# A helical minibinder against a synthetase anticodon-binding domain

A single phenylalanine is the only aromatic residue in this binding site. It belongs to a helical surface where proline and aliphatic side chains are bordered by charged and polar ones. The target is an aminoacyl-tRNA synthetase class I anticodon-binding domain-containing protein from Candidatus Aminicenantes bacterium. All structures and outcomes here come from computation, and no affinity has been measured.

Target sequence: MLPYVREELKNSGLWVDEFENKQRKWFSRLVGLLKQRNRRITDFTPRARPFLSDDYPMEEEAVSKYLKDERLKLLLPKLIQDFSECGDFTAEKVETIIRKRAEKEGVKAALFIHALRVIVLGMKVSPGIFEVLELIGRRKTIKRVQAYFEMQ

Starting binder, 70 residues: SRLEDLALLLEVYARAMKHWAKQMEKHAGEPEKSGEAIKAFNESLEAFNETLEKFKKTLKEYKEEKKRQS

Computed backbone of the complex, before any changes:
């Protein structure tokens, strides 16, 4: 699996040698997260791209379905401020923060969960969104929310 | 760095204010929707100001540390 993934990512310009040393644990978590539906090695790169690059496609249907609710323009900044102020940016803390902000604002957590999935991945479907956010990281999540405002 | 993160957050709130200002114009003839846009704008402005104060404080601390090193 890993030698094929390395060659596929090299061909796509997404491989860095640190995936085998300094970032080995992180990369192994990414591979494990994505392998659930990866029956073929060629399915890995498109699904991994948002984790490895800021150049990834945004599905028009996903944007139309989940990013048009005007409440997001008020509430997402509050949520990313919560992200910026938390300690470790772990899947558990991210989930708690999202649910607590949703409760405080009187909205369903799904409003944030669906929007963040599209914002950080460009697609409607993913494995565990909270682990996705942990692997993407705090700063990239915030930057991608800022880019969402620029899509106006 | 912390200064970069705060600057990024300021940009987000500025864009939110821009959005709500447009909604205020769009709904000028609709008091309920216009009122909601005004409230959202003010909340974004308040958050922007709070973030700006954090930014100023962080910059002041940076300058004080630099003075001690000279």
């Amino acid at each position: 699996m890993l030698p094929y993934v390395r060659e596929e990512l090299k061909n796509s310009g997404l491989w860095v040698d640190e995936f085998e040393n300094k970032q080995r644990k992180w990369f192994s978590r990414l591979v494990g997260l994505l392998k659930q539906r990866n029956r073929r090695i060629t399915d890995f790169t498109p699904r991994a791209r948002p984790f490895l690059s800021d150049d990834y496609p945004m599905e028009e249907e996903a944007v139309s379905k989940y990013l048009k609710d005007e409440r997001l323009k008020l509430l997402l900044p509050k949520l990313i401020q919560d992200f910026s102020e938390c300690g470790d940016f772990t899947a558990e803390k991210v989930e708690t923060i999202i649910r607590k902000r949703a409760e405080k604002e009187g909205v369903k957590a799904a409003l944030f969960i669906h929007a963040l999935r599209v914002i950080v991945l460009g697609m409607k479907v993913s494995p565990g969104i909270f682990e996705v956010l942990e692997l993407i990281g705090r700063r990239k999540t915030i930057k991608r929310v800022q880019a969402y405002f620029e899509m106006q | 760095s912390r200064l970069e993160d705060l600057a990024l957050l300021l940009e987000v709130y500025a864009r939110a204010m821009k959005h709500w200002a447009k909604q205020m114009e769009k709904h000028a003839g609709e008091p309920e929707k216009s009122g909601e846009a005004i409230k959202a704008f003010n909340e974004s402005l308040e958050a922007f100001n709070e973030t700006l104060e954090k930014f100023k404080k962080t910059l002041k601390e940076y300058k004080e540390e630099k003075k001690r090193q000279s």

The phenylalanine is target F149. The binder lays helix 1 across it and across target P77, I80 and I142, while helix 2 adds salt bridges to target K78 and E85. Each mutant is made from, and compared with, the reference, meaning the best design up to that point.

## Helix 1 against F149 and I80

Checked in silico, A16G looks like a downgrade. Binder A16 rests its methyl group on target F149, whereas glycine keeps no steady contact with the target. Glycine also tends to destabilize helices, so the cost may come from both lost packing and a looser helix 1.

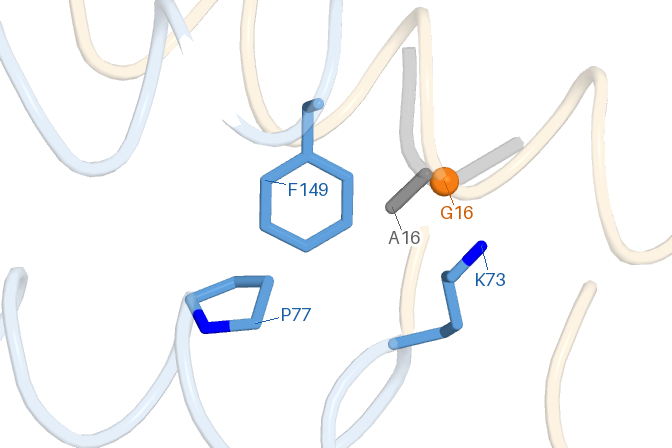
A16G near target K73, P77 and F149, with the old side chain in gray, the new one in orange and target residues in blue. Here and below, any dashes link polar atoms that lie close in one sampled model; a bond that most other predictions lack is treated as absent in the text.

Following A16Y, the binder is predicted to bind far more weakly. The alanine contact with target F149 gives way to a complex that cannot be modelled with confidence, so there are no new contacts to read. A tyrosine ring is probably too large for the space. Alanine stays at position 16.

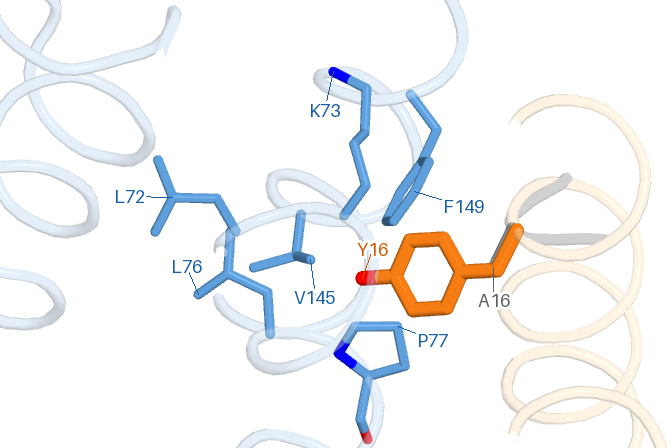
A16Y laid onto the earlier design's pose, among target L72, K73, L76, P77, V145 and F149.

The computed verdict on L9Q is much worse binding. Binder L9 packs against target I80 and Q81, and with glutamine in its place no reliable pose emerges. The two side chains are similar in size, which suggests that a polar amide is a poor replacement for hydrocarbon next to I80.

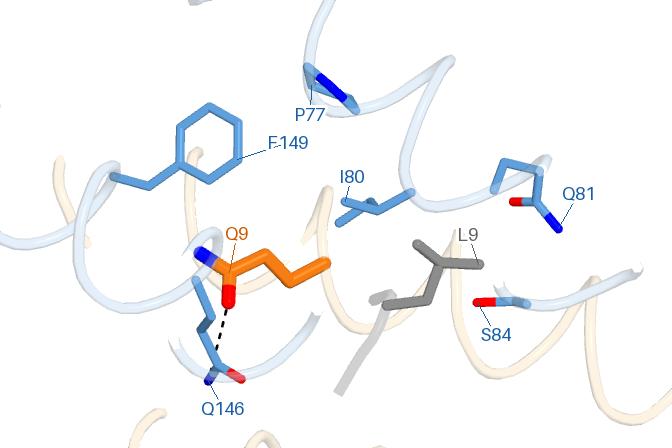
L9Q with target P77, I80, Q81, S84, Q146 and F149.

## The polar rim at Q146, E70 and K78

In silico, E11Q looks like an upgrade. Binder E11 hydrogen-bonds to target Q146, while the glutamine only grazes it. The model also loses the salt bridge from binder D5 to target R139 and the packing of binder A16 on F149, so the contacts do not explain the gain. One possibility is that removing a negative charge near target E150 helps. This mutant becomes the reference.

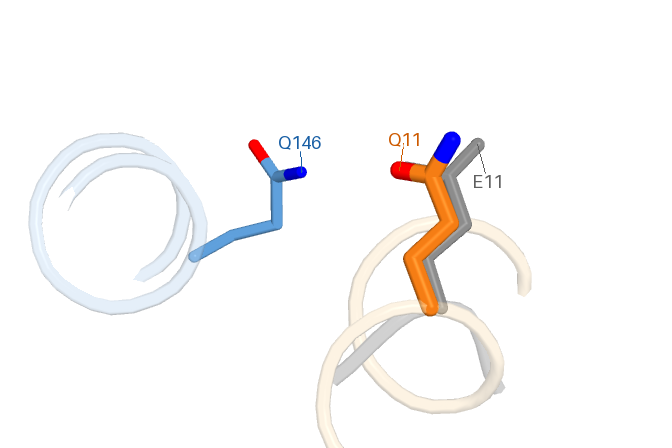
E11Q beside target Q146.

With H19F, the binder is expected to bind more strongly. Binder H19 hydrogen-bonds to target E70 and leans on K73. Phenylalanine gives up the hydrogen bond and packs against both. Glutamate and lysine have hydrocarbon stems beneath their charged tips, and covering these with a nonpolar ring appears to be worth more than an exposed hydrogen bond. F19 is carried forward.

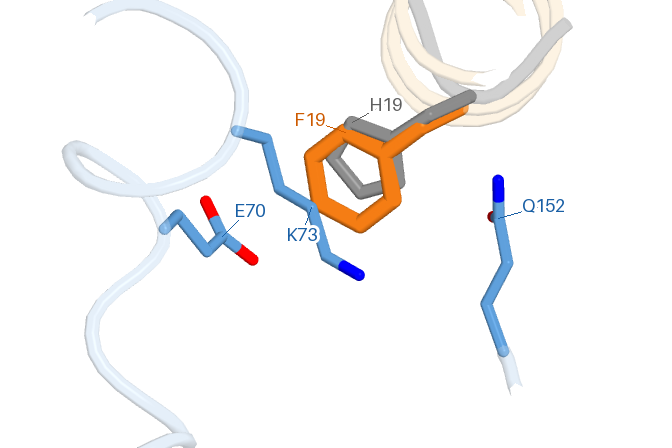
H19F with target E70, K73 and Q152.

For E43K, the prediction is sharply worsened binding. On binder helix 2, E43 packs on target L74 and forms a salt bridge with K78. Lysine keeps the L74 contact but puts a positive charge close to K78, and swapping attraction for repulsion is the likely cause. Elsewhere, binder W20 loses its contact with target E70, and binder Q11 gains a hydrogen bond to Q146. E43 stays.

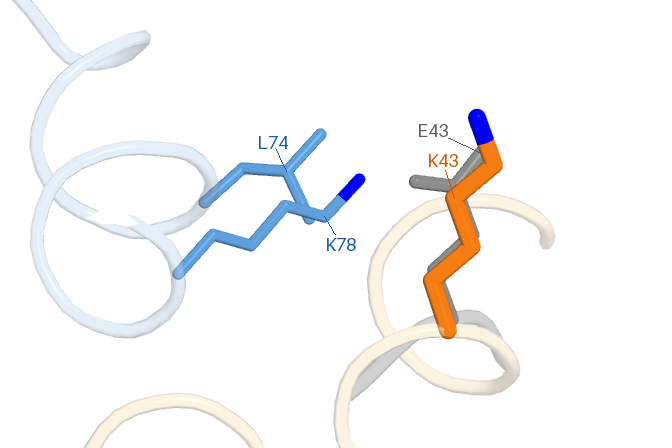
E43K next to target L74 and K78.

## The central and outer turns of helix 1

Tested computationally, L9W looks like a major downgrade. Where the leucine sits on target I80 and Q81, tryptophan reaches P77, I80, V145, Q146 and F149, but it does so with the binder in a different pose. The indole apparently cannot fit within the original arrangement. A side chain can touch more of the target while the interface as a whole suffers.

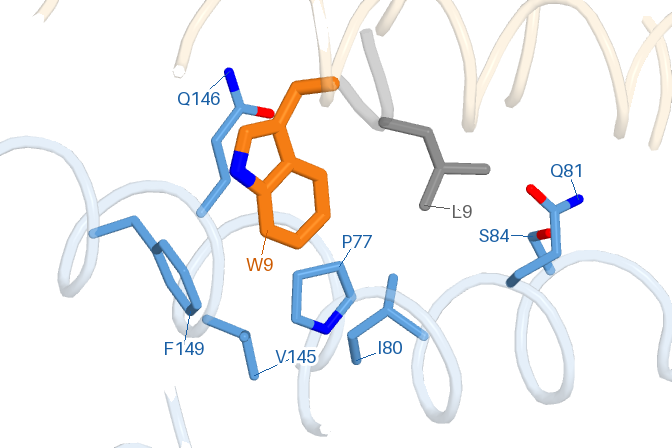
L9W among target P77, I80, Q81, S84, V145, Q146 and F149.

Following Q11I, Q23L, A47G and N49K together, the binder is predicted to bind about as strongly as before. I11 packs on target Q146, where the glutamine only brushes Q146 and E150. Binder position 23 stays at the fringe of target E70, and positions 47 and 49 have no steady target contact before or after. Binder D5 picks up packing on target I142. The substitutions may each be neutral or may offset one another, and none is kept.

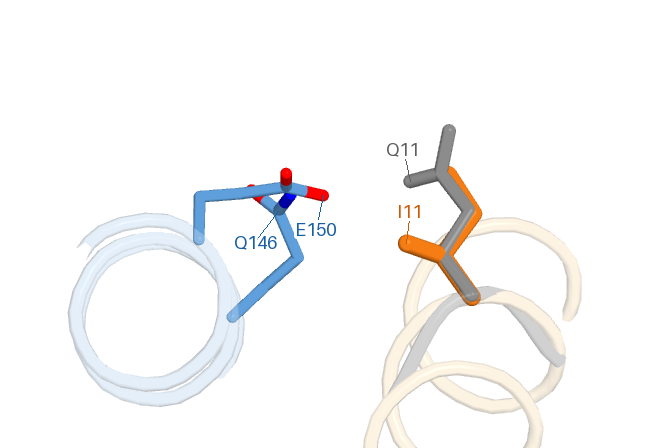
Q11I beside target Q146 and E150.

The modelled verdict on L9Y is much poorer binding. Tyrosine leaves the leucine's partners, target I80 and Q81, and packs on S84 and I142. Binder Y13 loses its hydrogen bonds to Q81 and the backbone of P77, and binder W20 comes away from target E70. A new hydrogen bond from binder E50 to Q81 does not make up the difference. As with tryptophan, the ring seems to disturb the surrounding fit.

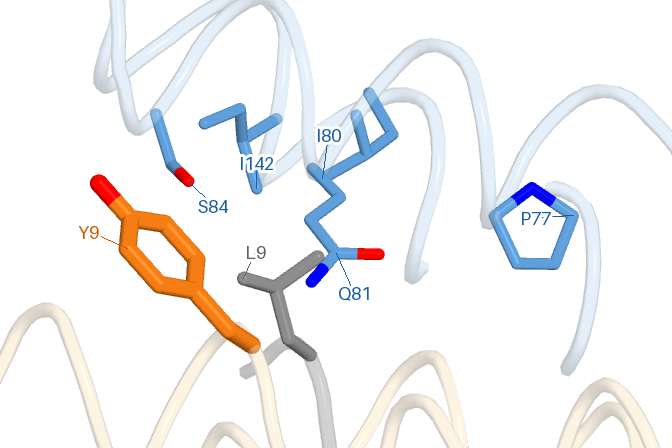
L9Y with target P77, I80, Q81, S84 and I142.

Checked in silico, F19N looks like a severe downgrade. The phenylalanine lies across target E70 and K73, whereas the asparagine mutant yields no dependable pose. Histidine and phenylalanine both support a modelled complex, so this position probably needs the reach and flat surface of a ring, which a short amide lacks. F19 remains.

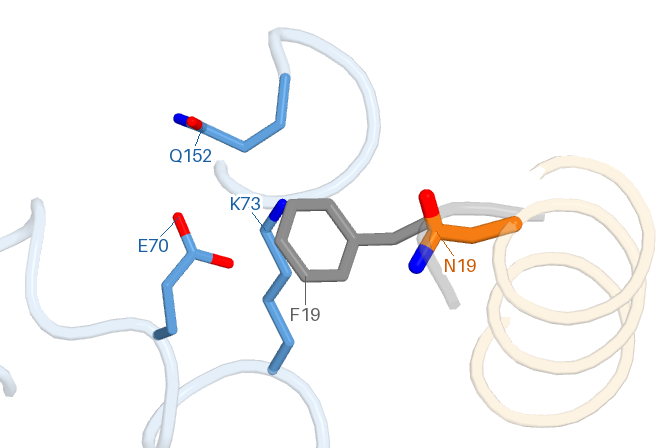
F19N with target E70, K73 and Q152.

After L9A, predicted binding is far weaker. Alanine only skims target I80, Q81, S84 and I142, in place of the leucine's packing on I80 and Q81. Binder L8 loses its contact with Q146, Y13 its hydrogen bond to Q81, and F19 its packing on E70. New contacts from binder E4, D5 and Q11 to target R139, R138 and Q146, respectively, do not compensate. Alanine presumably underfills the space. With smaller, larger and more polar replacements all faring badly, L9 appears to be matched in both shape and hydrophobicity.

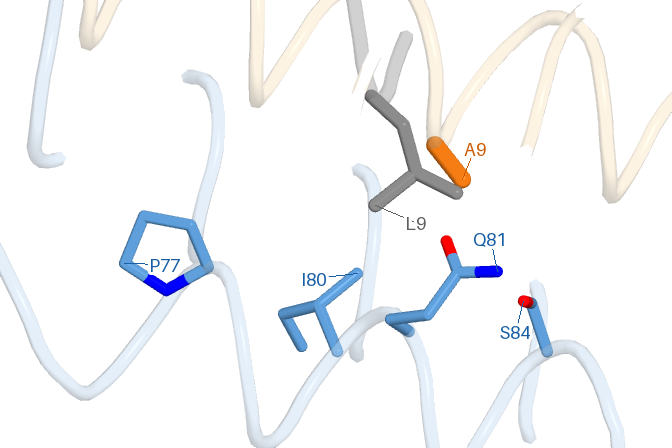
L9A near target P77, I80, Q81 and S84.

## The binder's N-terminus, near E85 and R139

The computed verdict on R2Y is improved binding. Binder R2 makes only glancing contact with target S84, while tyrosine packs against E85. Binder D5 also settles onto target I142. As at position 19, a ring lying along a glutamate may supply useful surface at the edge of the site. The Y2 mutant is the new reference.

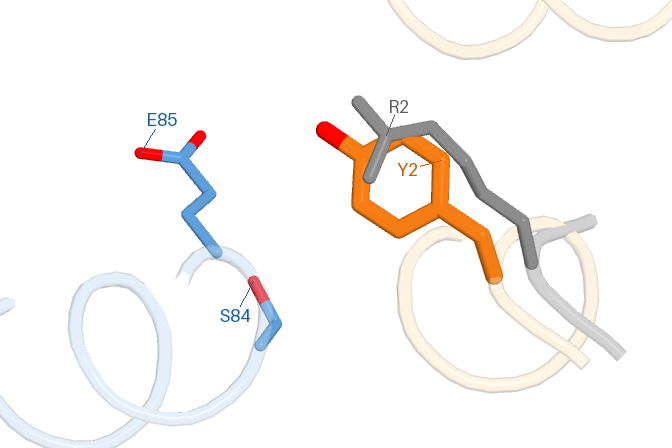
R2Y beside target S84 and E85.

In silico, S1Y comes out as a downgrade. Binder S1, in the loop ahead of helix 1, lightly touches target R139 in the reference. Tyrosine finds no steady partner, although binder D5 gains packing on R139. These small changes do not clearly account for the decline, but they suggest that a ring adds little without a surface to lie on. S1 is retained.

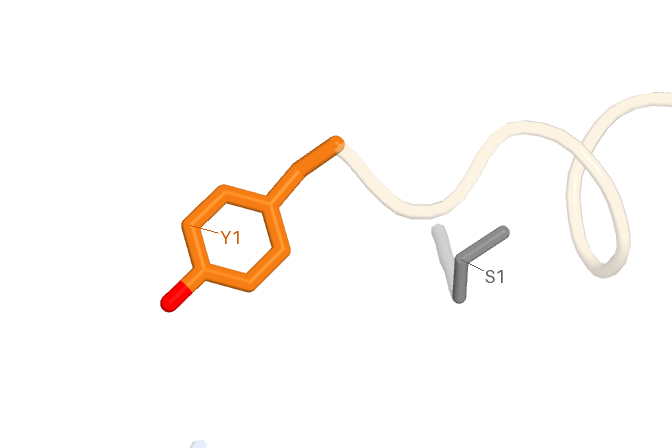
S1Y with the old binder laid onto the new pose, and no target residue close enough to be drawn.

## The Q146 and L74 patches and their neighbours

Following Q11E, which restores the starting residue, the binder is predicted to bind more weakly. In the current reference, Q11 packs on target Q146. Glutamate recovers the hydrogen bond to Q146, but binder R15 loses its salt bridge to target E150. The acid may compete for R15 or be repelled by E150. Both directions of this swap favor the neutral side chain, consistent with isoleucine being tolerated in the earlier combined mutant. Q11 stays.

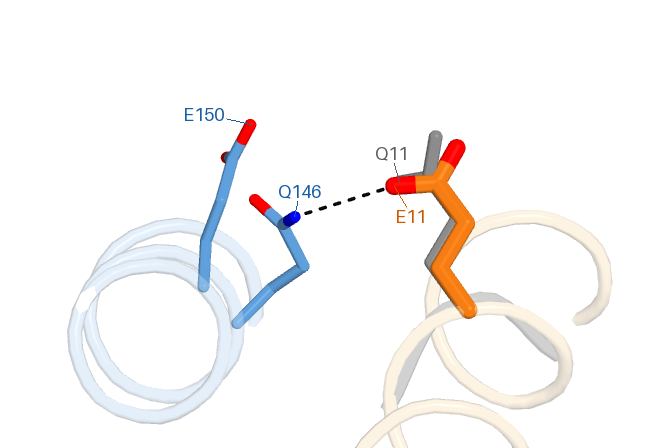
Q11E beside target Q146 and E150.

For V12I, E25K, G29N and S44L together, the modelled verdict is better binding. Binder V12 packs on target P77, I80, Q146 and F149, and isoleucine keeps these contacts except that it trades I80 for V145. On helix 2, S44 scarcely reaches target L74, whereas leucine packs on L74 and P77. Binder positions 25 and 29 have no steady target contact in either form.

Binder A16 also regains F149, while Y13 loses its hydrogen bond to the P77 backbone and E43 its packing on L74. Fuller hydrophobic packing at positions 12 and 44 is a plausible explanation, though no substitution is tested alone. All four enter the reference.

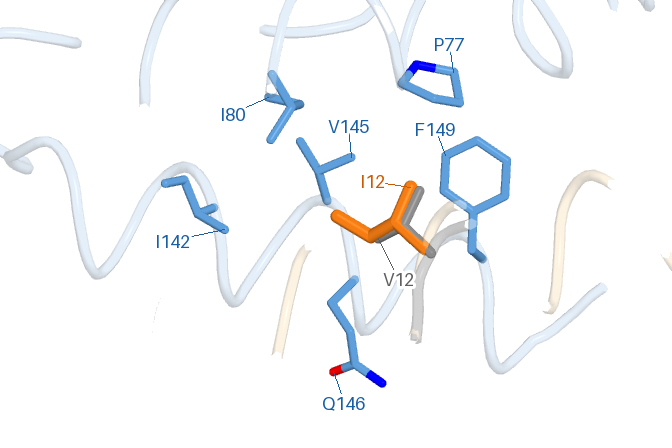
V12I among target P77, I80, I142, V145, Q146 and F149.

Checked computationally, D5S looks like a wash. Binder D5 forms a salt bridge with target R139 and packs on I142, while serine only brushes S84 and I142. Binder Q11 gains a hydrogen bond to target Q146. The salt bridge seems dispensable, perhaps because it is exposed to water and binder E4 also lies near R139. The reference keeps D5.

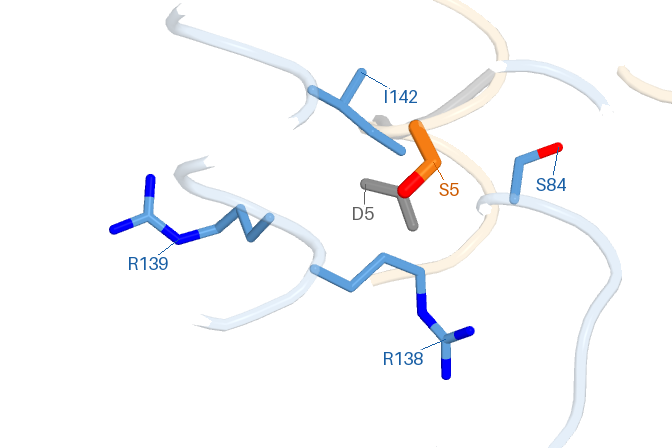
D5S with target S84, R138, R139 and I142.

With Y13I, A40V, L44D and A47I combined, the binder is expected to bind far more weakly. Binder Y13 packs on target P77 and hydrogen-bonds to Q81, but isoleucine has only slight contact with P77. Replacing L44 with aspartate turns packing on L74 and P77 into faint contact with those residues and K73. Binder position 40 packs on L74 as either alanine or valine, and position 47 goes from grazing Q81 to packing on K78. Binder W20 loses L74.

Losing the tyrosine and placing a charge against a hydrophobic patch are the likeliest costs, but their effects cannot be separated. None of these substitutions is kept.

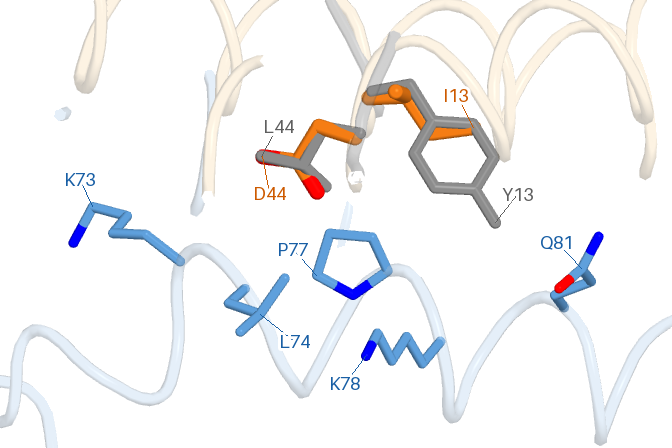
L44D and Y13I with target K73, L74, P77, K78 and Q81.

## The assembled interface

The best design overall carries R2Y, E11Q, V12I, H19F, E25K, G29N and S44L. Its interface is modelled with confidence, and its predicted binding is far better than that of the starting design.

Final binder: SYLEDLALLLQIYARAMKFWAKQMKKHANEPEKSGEAIKAFNELLEAFNETLEKFKKTLKEYKEEKKRQS

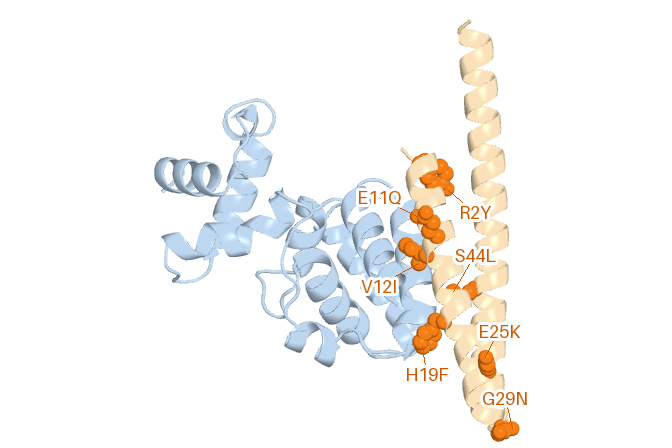
The whole final complex, with the target in pale blue, the binder in pale orange and side chains that differ from the start as orange spheres.

## What the target wants from a binder

The predictions favor a closely fitted nonpolar stripe along helix 1. Binder position 9 needs leucine against target I80 and Q81, and position 16 does best with alanine against F149. Between them, a branched aliphatic residue at position 12 covers P77 and F149. Binder L8 covers I142, while W20, A40 and L44 gather around L74. These last assignments rest on modelled contacts and combined mutants, as does the role of Y13 at P77 and Q81.

At the edges, the predictions favor aromatic rings lying along charged side chains: binder F19 on target E70 and K73, and Y2 on E85. They also favor a neutral residue at position 11 and an acid at position 43, opposite K78. Binder E4, R15 and K54 pair with target R139, E150 and E85 but are not varied, and the salt bridge from D5 appears optional.

The changes to avoid, on these predictions, are shrinking L9 or making it polar, aromatic rings at positions 9 or 16, glycine at 16, a short polar residue at 19, a positive charge facing K78, and tyrosine at position 1, where it has nothing to pack against.